Q: Which residue stands out at this site on the target, a chemosensory protein from Cucujiformia? The binder is a 68-residue, three-helix minibinder.

Target: MSTVPRTFLHLCLVIVLLQYVRGQAGLSNNVYVERQLLCALDKGPCDVLGRQIKNALPEIIGKNCKSCDNKQIANAKRIARFVQTKYPDVWNALVEKYATKTK

Starting binder: MSEAEREEIRRIVRENKERLREILERRRAEPGLAFILDLLLFKLDGVPDDEPEGIIQLMERVAEVLSQ

Predicted structure:
Amino acid sequence: MSTVPRTFLHLCLVIVLLQYVRGQAGLSNNVYVERQLLCALDKGPCDVLGRQIKNALPEIIGKNCKSCDNKQIANAKRIARFVQTKYPDVWNALVEKYATKTK
Amino acid sequence: MSEAEREEIRRIVRENKERLREILERRRAEPGLAFILDLLLFKLDGVPDDEPEGIIQLMERVAEVLSQ
């Protein structure tokens, strides 16, 4: 692919974000979050998003992301604090699963 | 591909990364979304400025999350 039209990315962003941001707001997502955490522990089914979350977890838990900038590190700390606070047993299982395996 | 075209792609990608960041940070205040959106913010900051496909794929994931 030698050239990308300069408007292609802009149109995709505007269309997707405007339609979906205005749509299904306000639903409770606690069950959805728990489903994704079960996927990460290999205790439930994984969809496309669940696999993306699993791919991010070693960098978040292991703290060895070589290309992470300060914003990514801050985000990783917020994610870790959330799981440690709301789901401490899940956090302990994730640490054992991902932190010892990568390094 | 020309260097001018490469620079224009990088500028477009940077602009869309910032717009997506603003949307994600606004929506993460909603109960139940903060964890998922923080993960997407983490992935967003890792997308190279010269890979528009990465932004497109991430926008698709955001659309899936917000349609839940």
């Amino acid at each position: 692919m030698s050239t990308v039209p300069r408007t292609f990315l802009h149109l995709c962003l505007v269309i997707v974000l405007l339609q979906y941001v205005r749509g299904q707001a306000g639903l409770s997502n606690n069950v959805y979050v728990e489903r994704q955490l079960l996927c990460a522990l290999d205790k439930g089914p994984c969809d496309v998003l669940g696999r993306q979350i699993k791919n991010a977890l070693p960098e978040i838990i292991g703290k060895n992301c070589k290309s992470c900038d300060n914003k990514q590190i801050a985000n990783a700390k917020r994610i870790a604090r959330f799981v440690q606070t709301k789901y401490p047993d899940v956090w302990n299982a994730l640490v054992e699963k991902y932190a010892t395996k990568t390094k | 591909m020309s260097e001018a075209e490469r620079e224009e792609i990088r500028r477009i990608v940077r602009e869309n990364k910032e717009r997506l960041r603003e949307i994600l940070e606004r929506r993460r205040a909603e109960p139940g979304l903060a964890f998922i959106l923080d993960l997407l913010l983490f992935k967003l900051d890792g997308v190279p400025d010269d890979e528009p496909e990465g932004i497109i794929q991430l926008m698709e994931r955001v659309a899936e999350v917000l349609s839940q």

A: A target arginine beside a hydrophobic patch, which meets both an aspartate and an arginine of the binder. Every structure and outcome here is computed, and none comes from an experiment.

Q: The binder's Ile12, in helix 1, has no steady contact, while Phe35, in helix 2, rests against target Val33, Leu37, Ile79, Phe82 and Val83. Does the I12T, F35P mutant enhance binding?

A: No, it reduces predicted binding, so the starting design remains the baseline. No reliable pose emerges. Proline may disturb the helix as well as removing the aromatic ring.

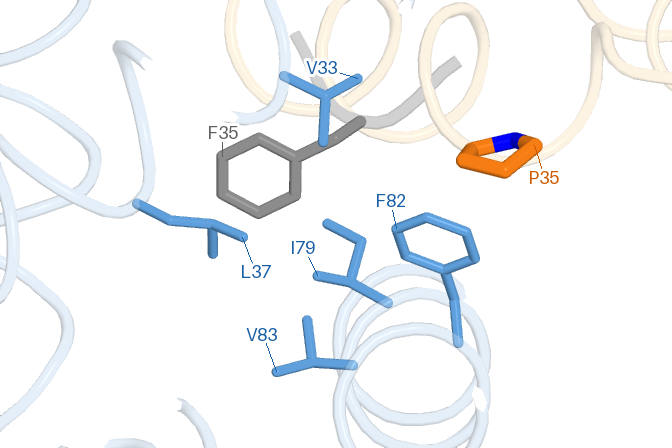
F35P, with the old side chain gray, the new one orange, and target Val33, Leu37, Ile79, Phe82 and Val83 blue. Throughout, dashed lines are the polar contacts of just the one model drawn; some don't hold up in repeat predictions, and the text doesn't count them.

Q: Is binding better after I12T with F35Y, which keeps the ring?

A: It's predicted to be worse, again without a dependable pose. Tyrosine's hydroxyl may be costly to bury among hydrophobic residues, though I12T could contribute.

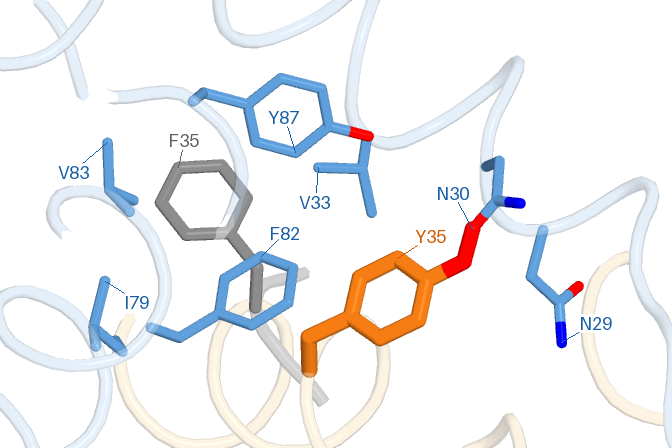
F35Y near target residues including Val33, Ile79, Phe82 and Tyr87.

Q: Leu39, in helix 2, touches target Ile53 and Ile79; Glu64, in helix 3, has no regular partner. Tell me plainly whether L39V with E64W helps or harms.

A: It helps in the predictions, and this mutant becomes the baseline. Val39 keeps both isoleucines, Trp64 meets target Tyr32, and Phe35 now reaches target Ile53. The binder's Glu25 also gains a salt bridge to target Arg78. A smaller residue may let helix 2 settle, or the tryptophan may add useful packing.

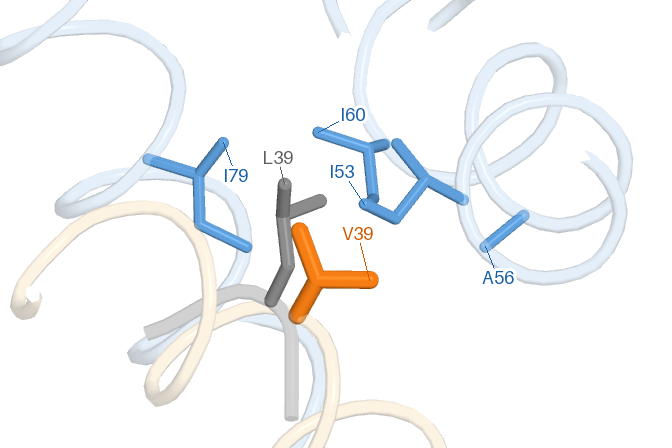
L39V beside target Ile53, Ala56, Ile60 and Ile79.

Q: Asn16, in helix 1, grazes target Leu9, His10 and Leu13. Would N16Q, with F35Y in the hydrophobic patch, hurt how the binder sticks?

A: Yes, it's predicted to hurt badly. The binder cannot be placed with confidence, so no contacts explain the loss, but tyrosine is again a suspect.

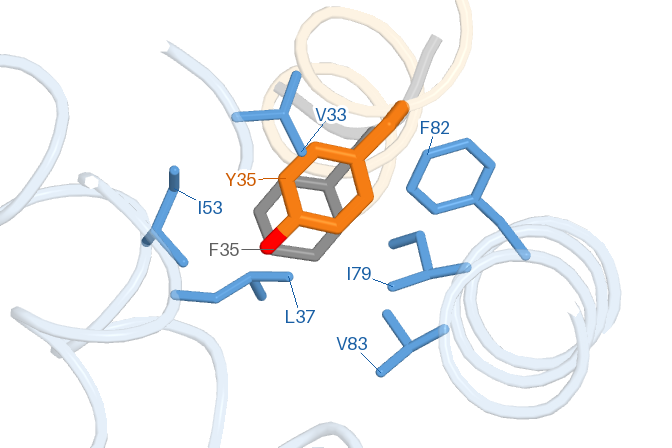
F35Y among target Val33, Leu37, Ile53, Ile79, Phe82 and Val83.

Q: Arg26, in helix 1, lies against target Tyr20, and Leu66, in helix 3, against target Gln19. Is R26E with L66V enhancing, neutral or detrimental?

A: Detrimental, as modelled. The binder shifts, Glu26 has no lasting contact, and Val66 meets target Val21, Gln24 and Leu27. Losing Glu25's bridge to target Arg78 may outweigh the new packing.

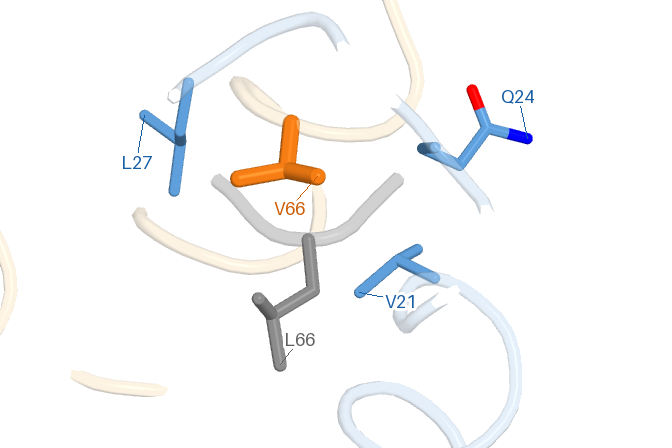
L66V near target Val21, Gln24 and Leu27, with the old binder laid onto the new pose.

Q: Glu8, in helix 1, forms a salt bridge with target Arg6. What is the impact of E8Q together with F35Y?

A: Predicted binding strength decreases sharply. The pose moves, and the bridges from Glu8 and Glu25 both go. Tyr35 keeps phenylalanine's hydrophobic neighbours, which may suit its hydroxyl poorly, although no mutant isolates that effect.

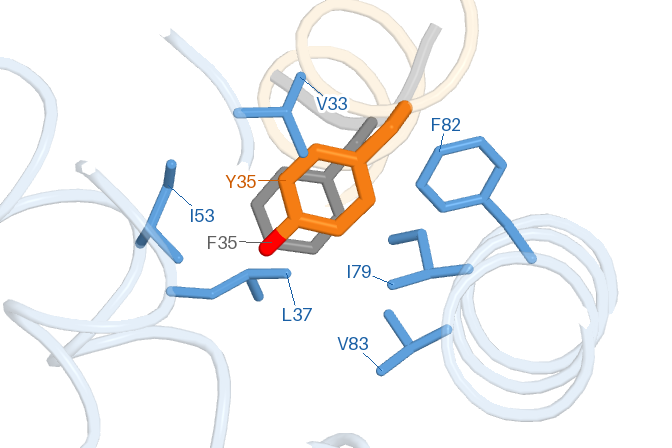
F35Y surrounded by target Val33, Leu37, Ile53, Ile79, Phe82 and Val83.

Q: Gly46, in helix 2, just brushes target Gln72, as Ala63, in helix 3, does target Ile15 and Gln19. Does G46S with A63R enhance binding?

A: Yes, it enhances predicted binding, and both join the baseline. Ser46 hydrogen-bonds to target Gln72, and Arg63 lies against target Leu18. In the adjusted pose, helix 1 picks up target Phe8, Leu11 and Ile15. Either larger side chain could be helping by spanning a gap.

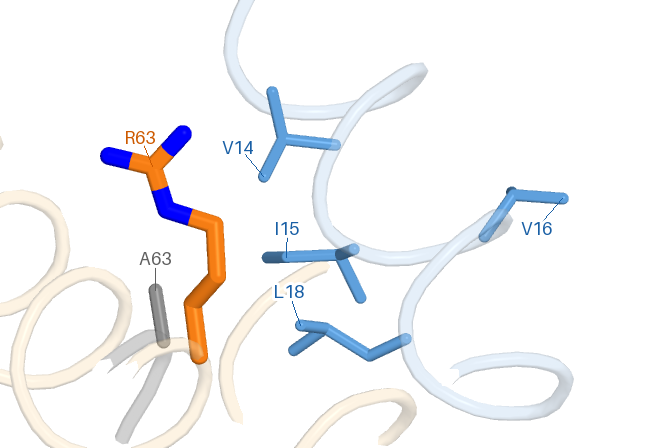
A63R beside target Val14, Ile15, Val16 and Leu18.

Q: Arg28, in helix 1, presses against target Arg78 despite their like charges, and Glu30, in a loop, skims target Arg22. Is binding better after R28Y with E30K?

A: No, it's computed to be much worse. Neither new residue holds a contact, and the binder slips off target Phe8 and Leu11. Arg28's packing may be worth its charge penalty, or Lys30 may be repelled by target Arg22.

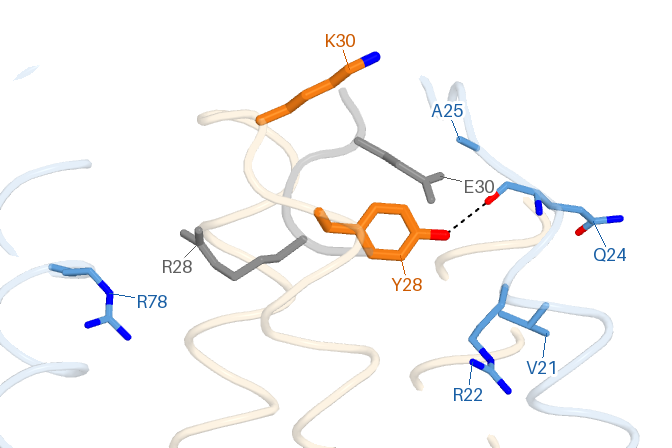
R28Y and E30K with target residues including Arg22 and Arg78.

Q: Asp38, in helix 2, makes a salt bridge with target Arg78 and touches target Ile79. Does D38A alone help or harm?

A: It harms predicted binding greatly, leaving no trustworthy pose. Alanine cannot pair with arginine, which suggests that this bridge helps position helix 2 at the edge of the hydrophobic patch.

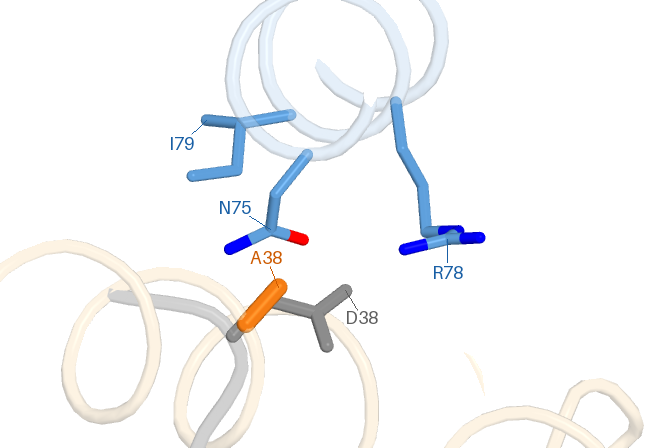
D38A beside target Asn75, Arg78 and Ile79.

Q: Phe35 still sits in that patch. Would F35I, which stays hydrophobic, hurt?

A: Yes, it's expected to hurt severely, and the binder's placement becomes uncertain. Hydrophobicity alone seems insufficient: the shorter, branched isoleucine probably cannot fill the space as the flat ring does.

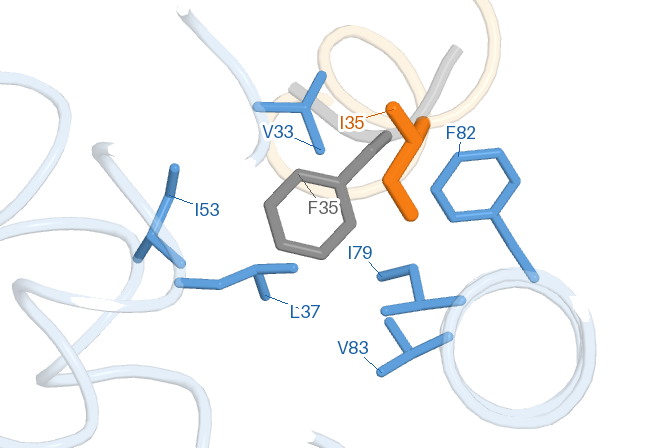
F35I among target Val33, Leu37, Ile53, Ile79, Phe82 and Val83.

Q: Arg26 now only grazes target Gln19. Phe42, in helix 2, contacts target Glu59, Ile60, Cys68, Gln72 and Ala76, with a backbone hydrogen bond to Gln72. How would you classify R26A with F42H?

A: Strongly detrimental in the predictions, with no convincing pose. Histidine's smaller, polar ring is the likelier cause, given how little Arg26 touches, but the effects aren't separated.

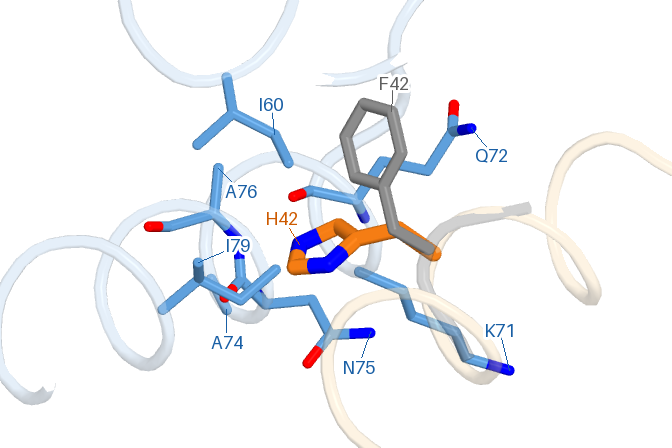
F42H near target Ile60, Gln72, Asn75 and Ala76, with the mutant laid onto the earlier design's pose.

Q: Arg27, in helix 1, hydrogen-bonds to the backbone of target Val21 but sits near the positive target Arg22. What does R27D do to binding strength?

A: Modelled strength falls steeply. Asp27 finds no stable partner, and helix 1 loses packing against target Phe8, Leu11 and Ile15 as the binder moves. Arginine's reach and hydrogen bond apparently matter more than the nearby repulsion.

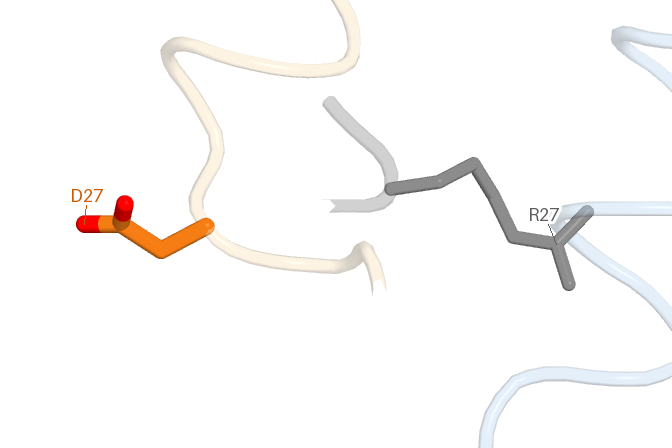
R27D, with the old binder laid onto the new pose and no target residue close enough to draw.

Q: Does R27Q at that same position enhance binding when paired with V39F, where valine touches target Ile53 and Ile79?

A: No, it reduces predicted binding. Phe39 adds target Ala56, Leu57 and Ile60 to its neighbours, but Gln27 loses the backbone bond, and Leu66 loses its own to target Gly23. The ring may be too bulky, or its extra packing may fail to offset the missing arginine.

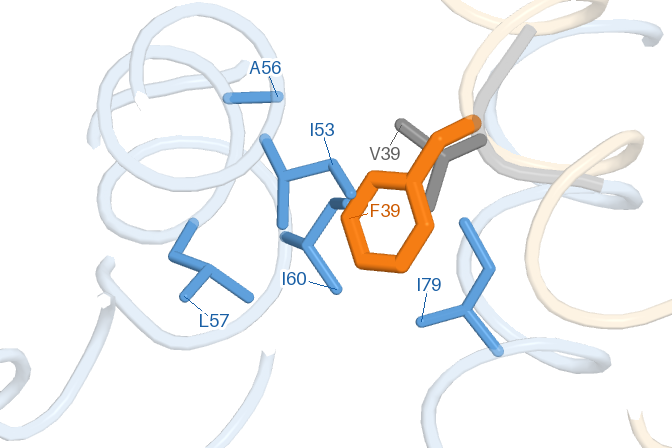
V39F among target Ile53, Ala56, Leu57, Ile60 and Ile79.

Q: Arg19, in helix 1, leans on target Ile15. The binder's terminal Gln68 touches target Leu27 and shares a backbone hydrogen bond with target Gln24. Is binding better after R19I with Q68T?

A: It's predicted to be far worse. Ile19 meets target Leu13 instead, while Thr68 loses the bond and only brushes target Gly26 and Leu27. Helix 1 changes partners, so either mutation may be dislodging a more favorable arrangement.

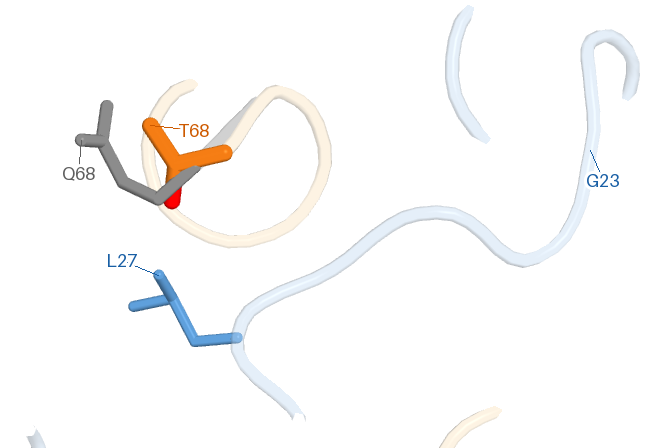
Q68T near target Gly23 and Leu27.

Q: Glu25, in helix 1, pairs with target Arg78, and Phe42 occupies its pocket by target Ile60 and Gln72. Does E25V with F42L help or harm?

A: It harms, by a large predicted margin. Val25 loses the bridge, Leu42 retains only target Ile60 and Gln72, and Ser46's hydrogen bond disappears. Lost charge pairing and a less filled pocket could both contribute.

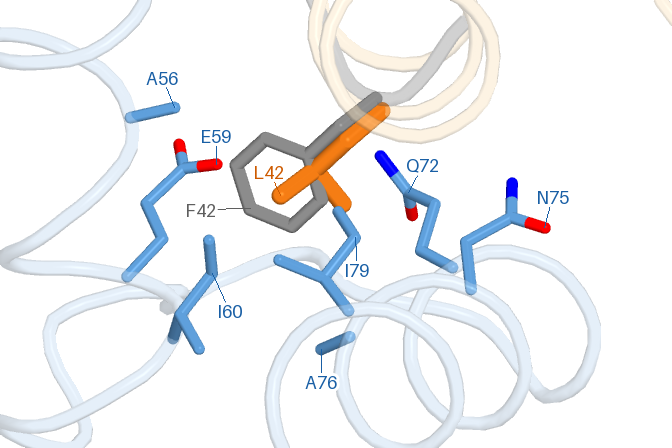
F42L with target residues including Glu59, Ile60, Gln72 and Ala76.

Q: Lys43, in helix 2, rests against target Gln52. Would K43H hurt?

A: No, it's predicted to help a great deal, and it enters the baseline. His43 hydrogen-bonds to the backbone of target Gln52 and fits against that residue, Asn55 and Ala56. A compact ring offering both packing and a polar bond seems to suit this spot better than flexible lysine, even though Trp64 leaves target Tyr32.

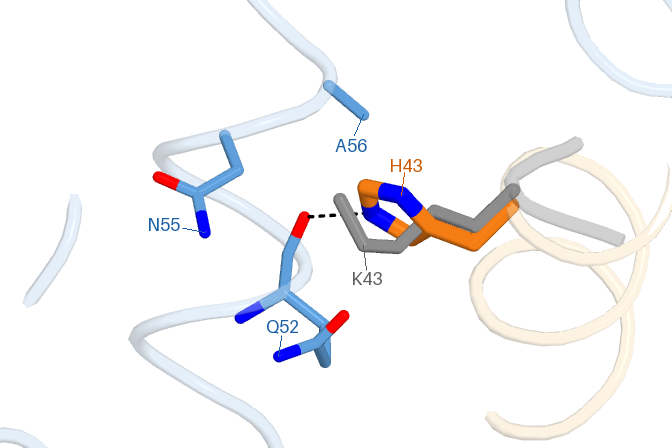
K43H beside target Gln52, Asn55 and Ala56.

Q: Arg19 still contacts target Ile15, and Ser67, in helix 3, lightly meets target Val21, Arg22 and Gly23. Is R19I with S67W enhancing, neutral or detrimental?

A: Highly detrimental, as computed. Ile19 keeps target Ile15 and Trp67 reaches target Val21, but other helix 1 contacts with target Ile15 and Leu18 are lost. R19I is common to two poor mutants, though tryptophan's bulk could also be responsible here.

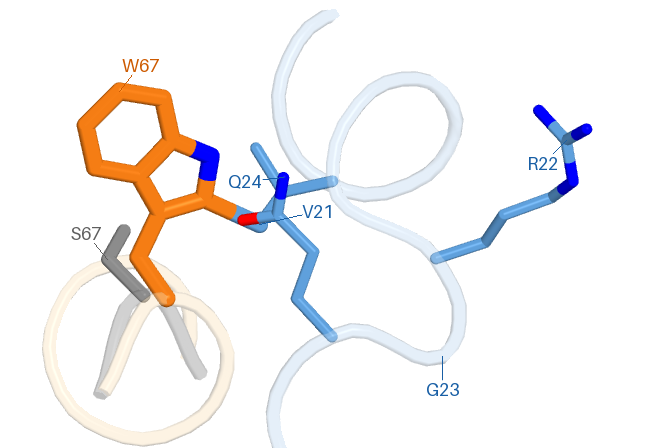
S67W near target Val21, Arg22, Gly23 and Gln24.

Q: Phe42's pocket now also includes target Ala56, Cys65 and Asn75. What is the impact of F42M?

A: Predicted binding strength decreases greatly. Met42 touches only target Ala56 and Ile60, and the backbone bond to target Gln72 is gone. As with histidine and leucine, the likely problem is failing to match phenylalanine's broad, nonpolar face.

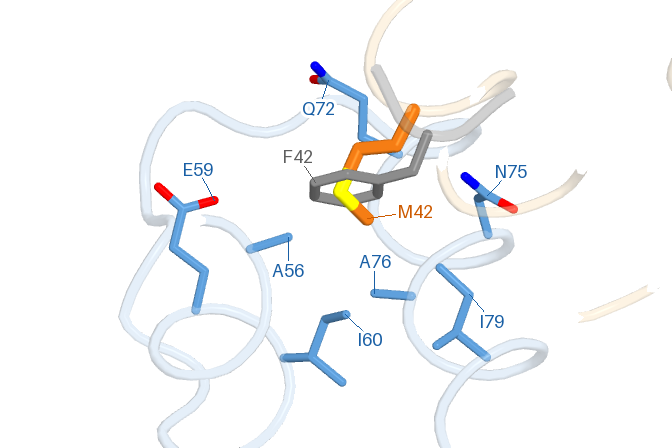
F42M with target residues including Ala56, Ile60, Gln72 and Asn75.

Q: Which design comes out best overall?

A: The one carrying L39V, K43H, G46S, A63R and E64W. Its modelled interface is confident, and it is predicted to bind far better than the start.

Its sequence is: MSEAEREEIRRIVRENKERLREILERRRAEPGLAFILDVLLFHLDSVPDDEPEGIIQLMERVRWVLSQ

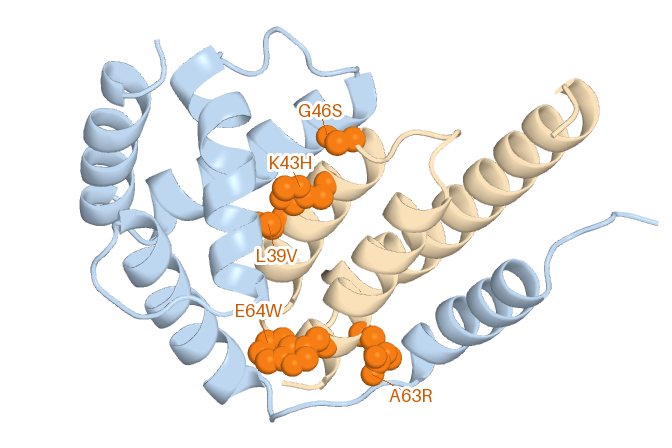
The final complex, with the target pale blue, the binder pale orange, and side chains that differ from the start as orange spheres.

Q: What does this target want from a binder?

A: The predictions favor an interface centred on helix 2, with phenylalanine at binder positions 35 and 42 and Asp38 paired with target Arg78. Histidine at 43 is the one improvement shown in isolation. Val39, Ser46, Arg63 and Trp64 arrive in favorable pairs, suggesting a small hydrophobic residue at 39, a hydrogen-bonding one at 46, and larger side chains for packing from helix 3. On helix 1, they favor Arg27 reaching the target's backbone, and the better designs keep Glu25 paired with target Arg78.

They disfavor replacing either phenylalanine, even with another hydrophobic residue, trimming Asp38 to alanine, or removing an arginine merely because a like charge is nearby. New local contacts often accompany a worse prediction when packing or hydrogen bonds are lost elsewhere.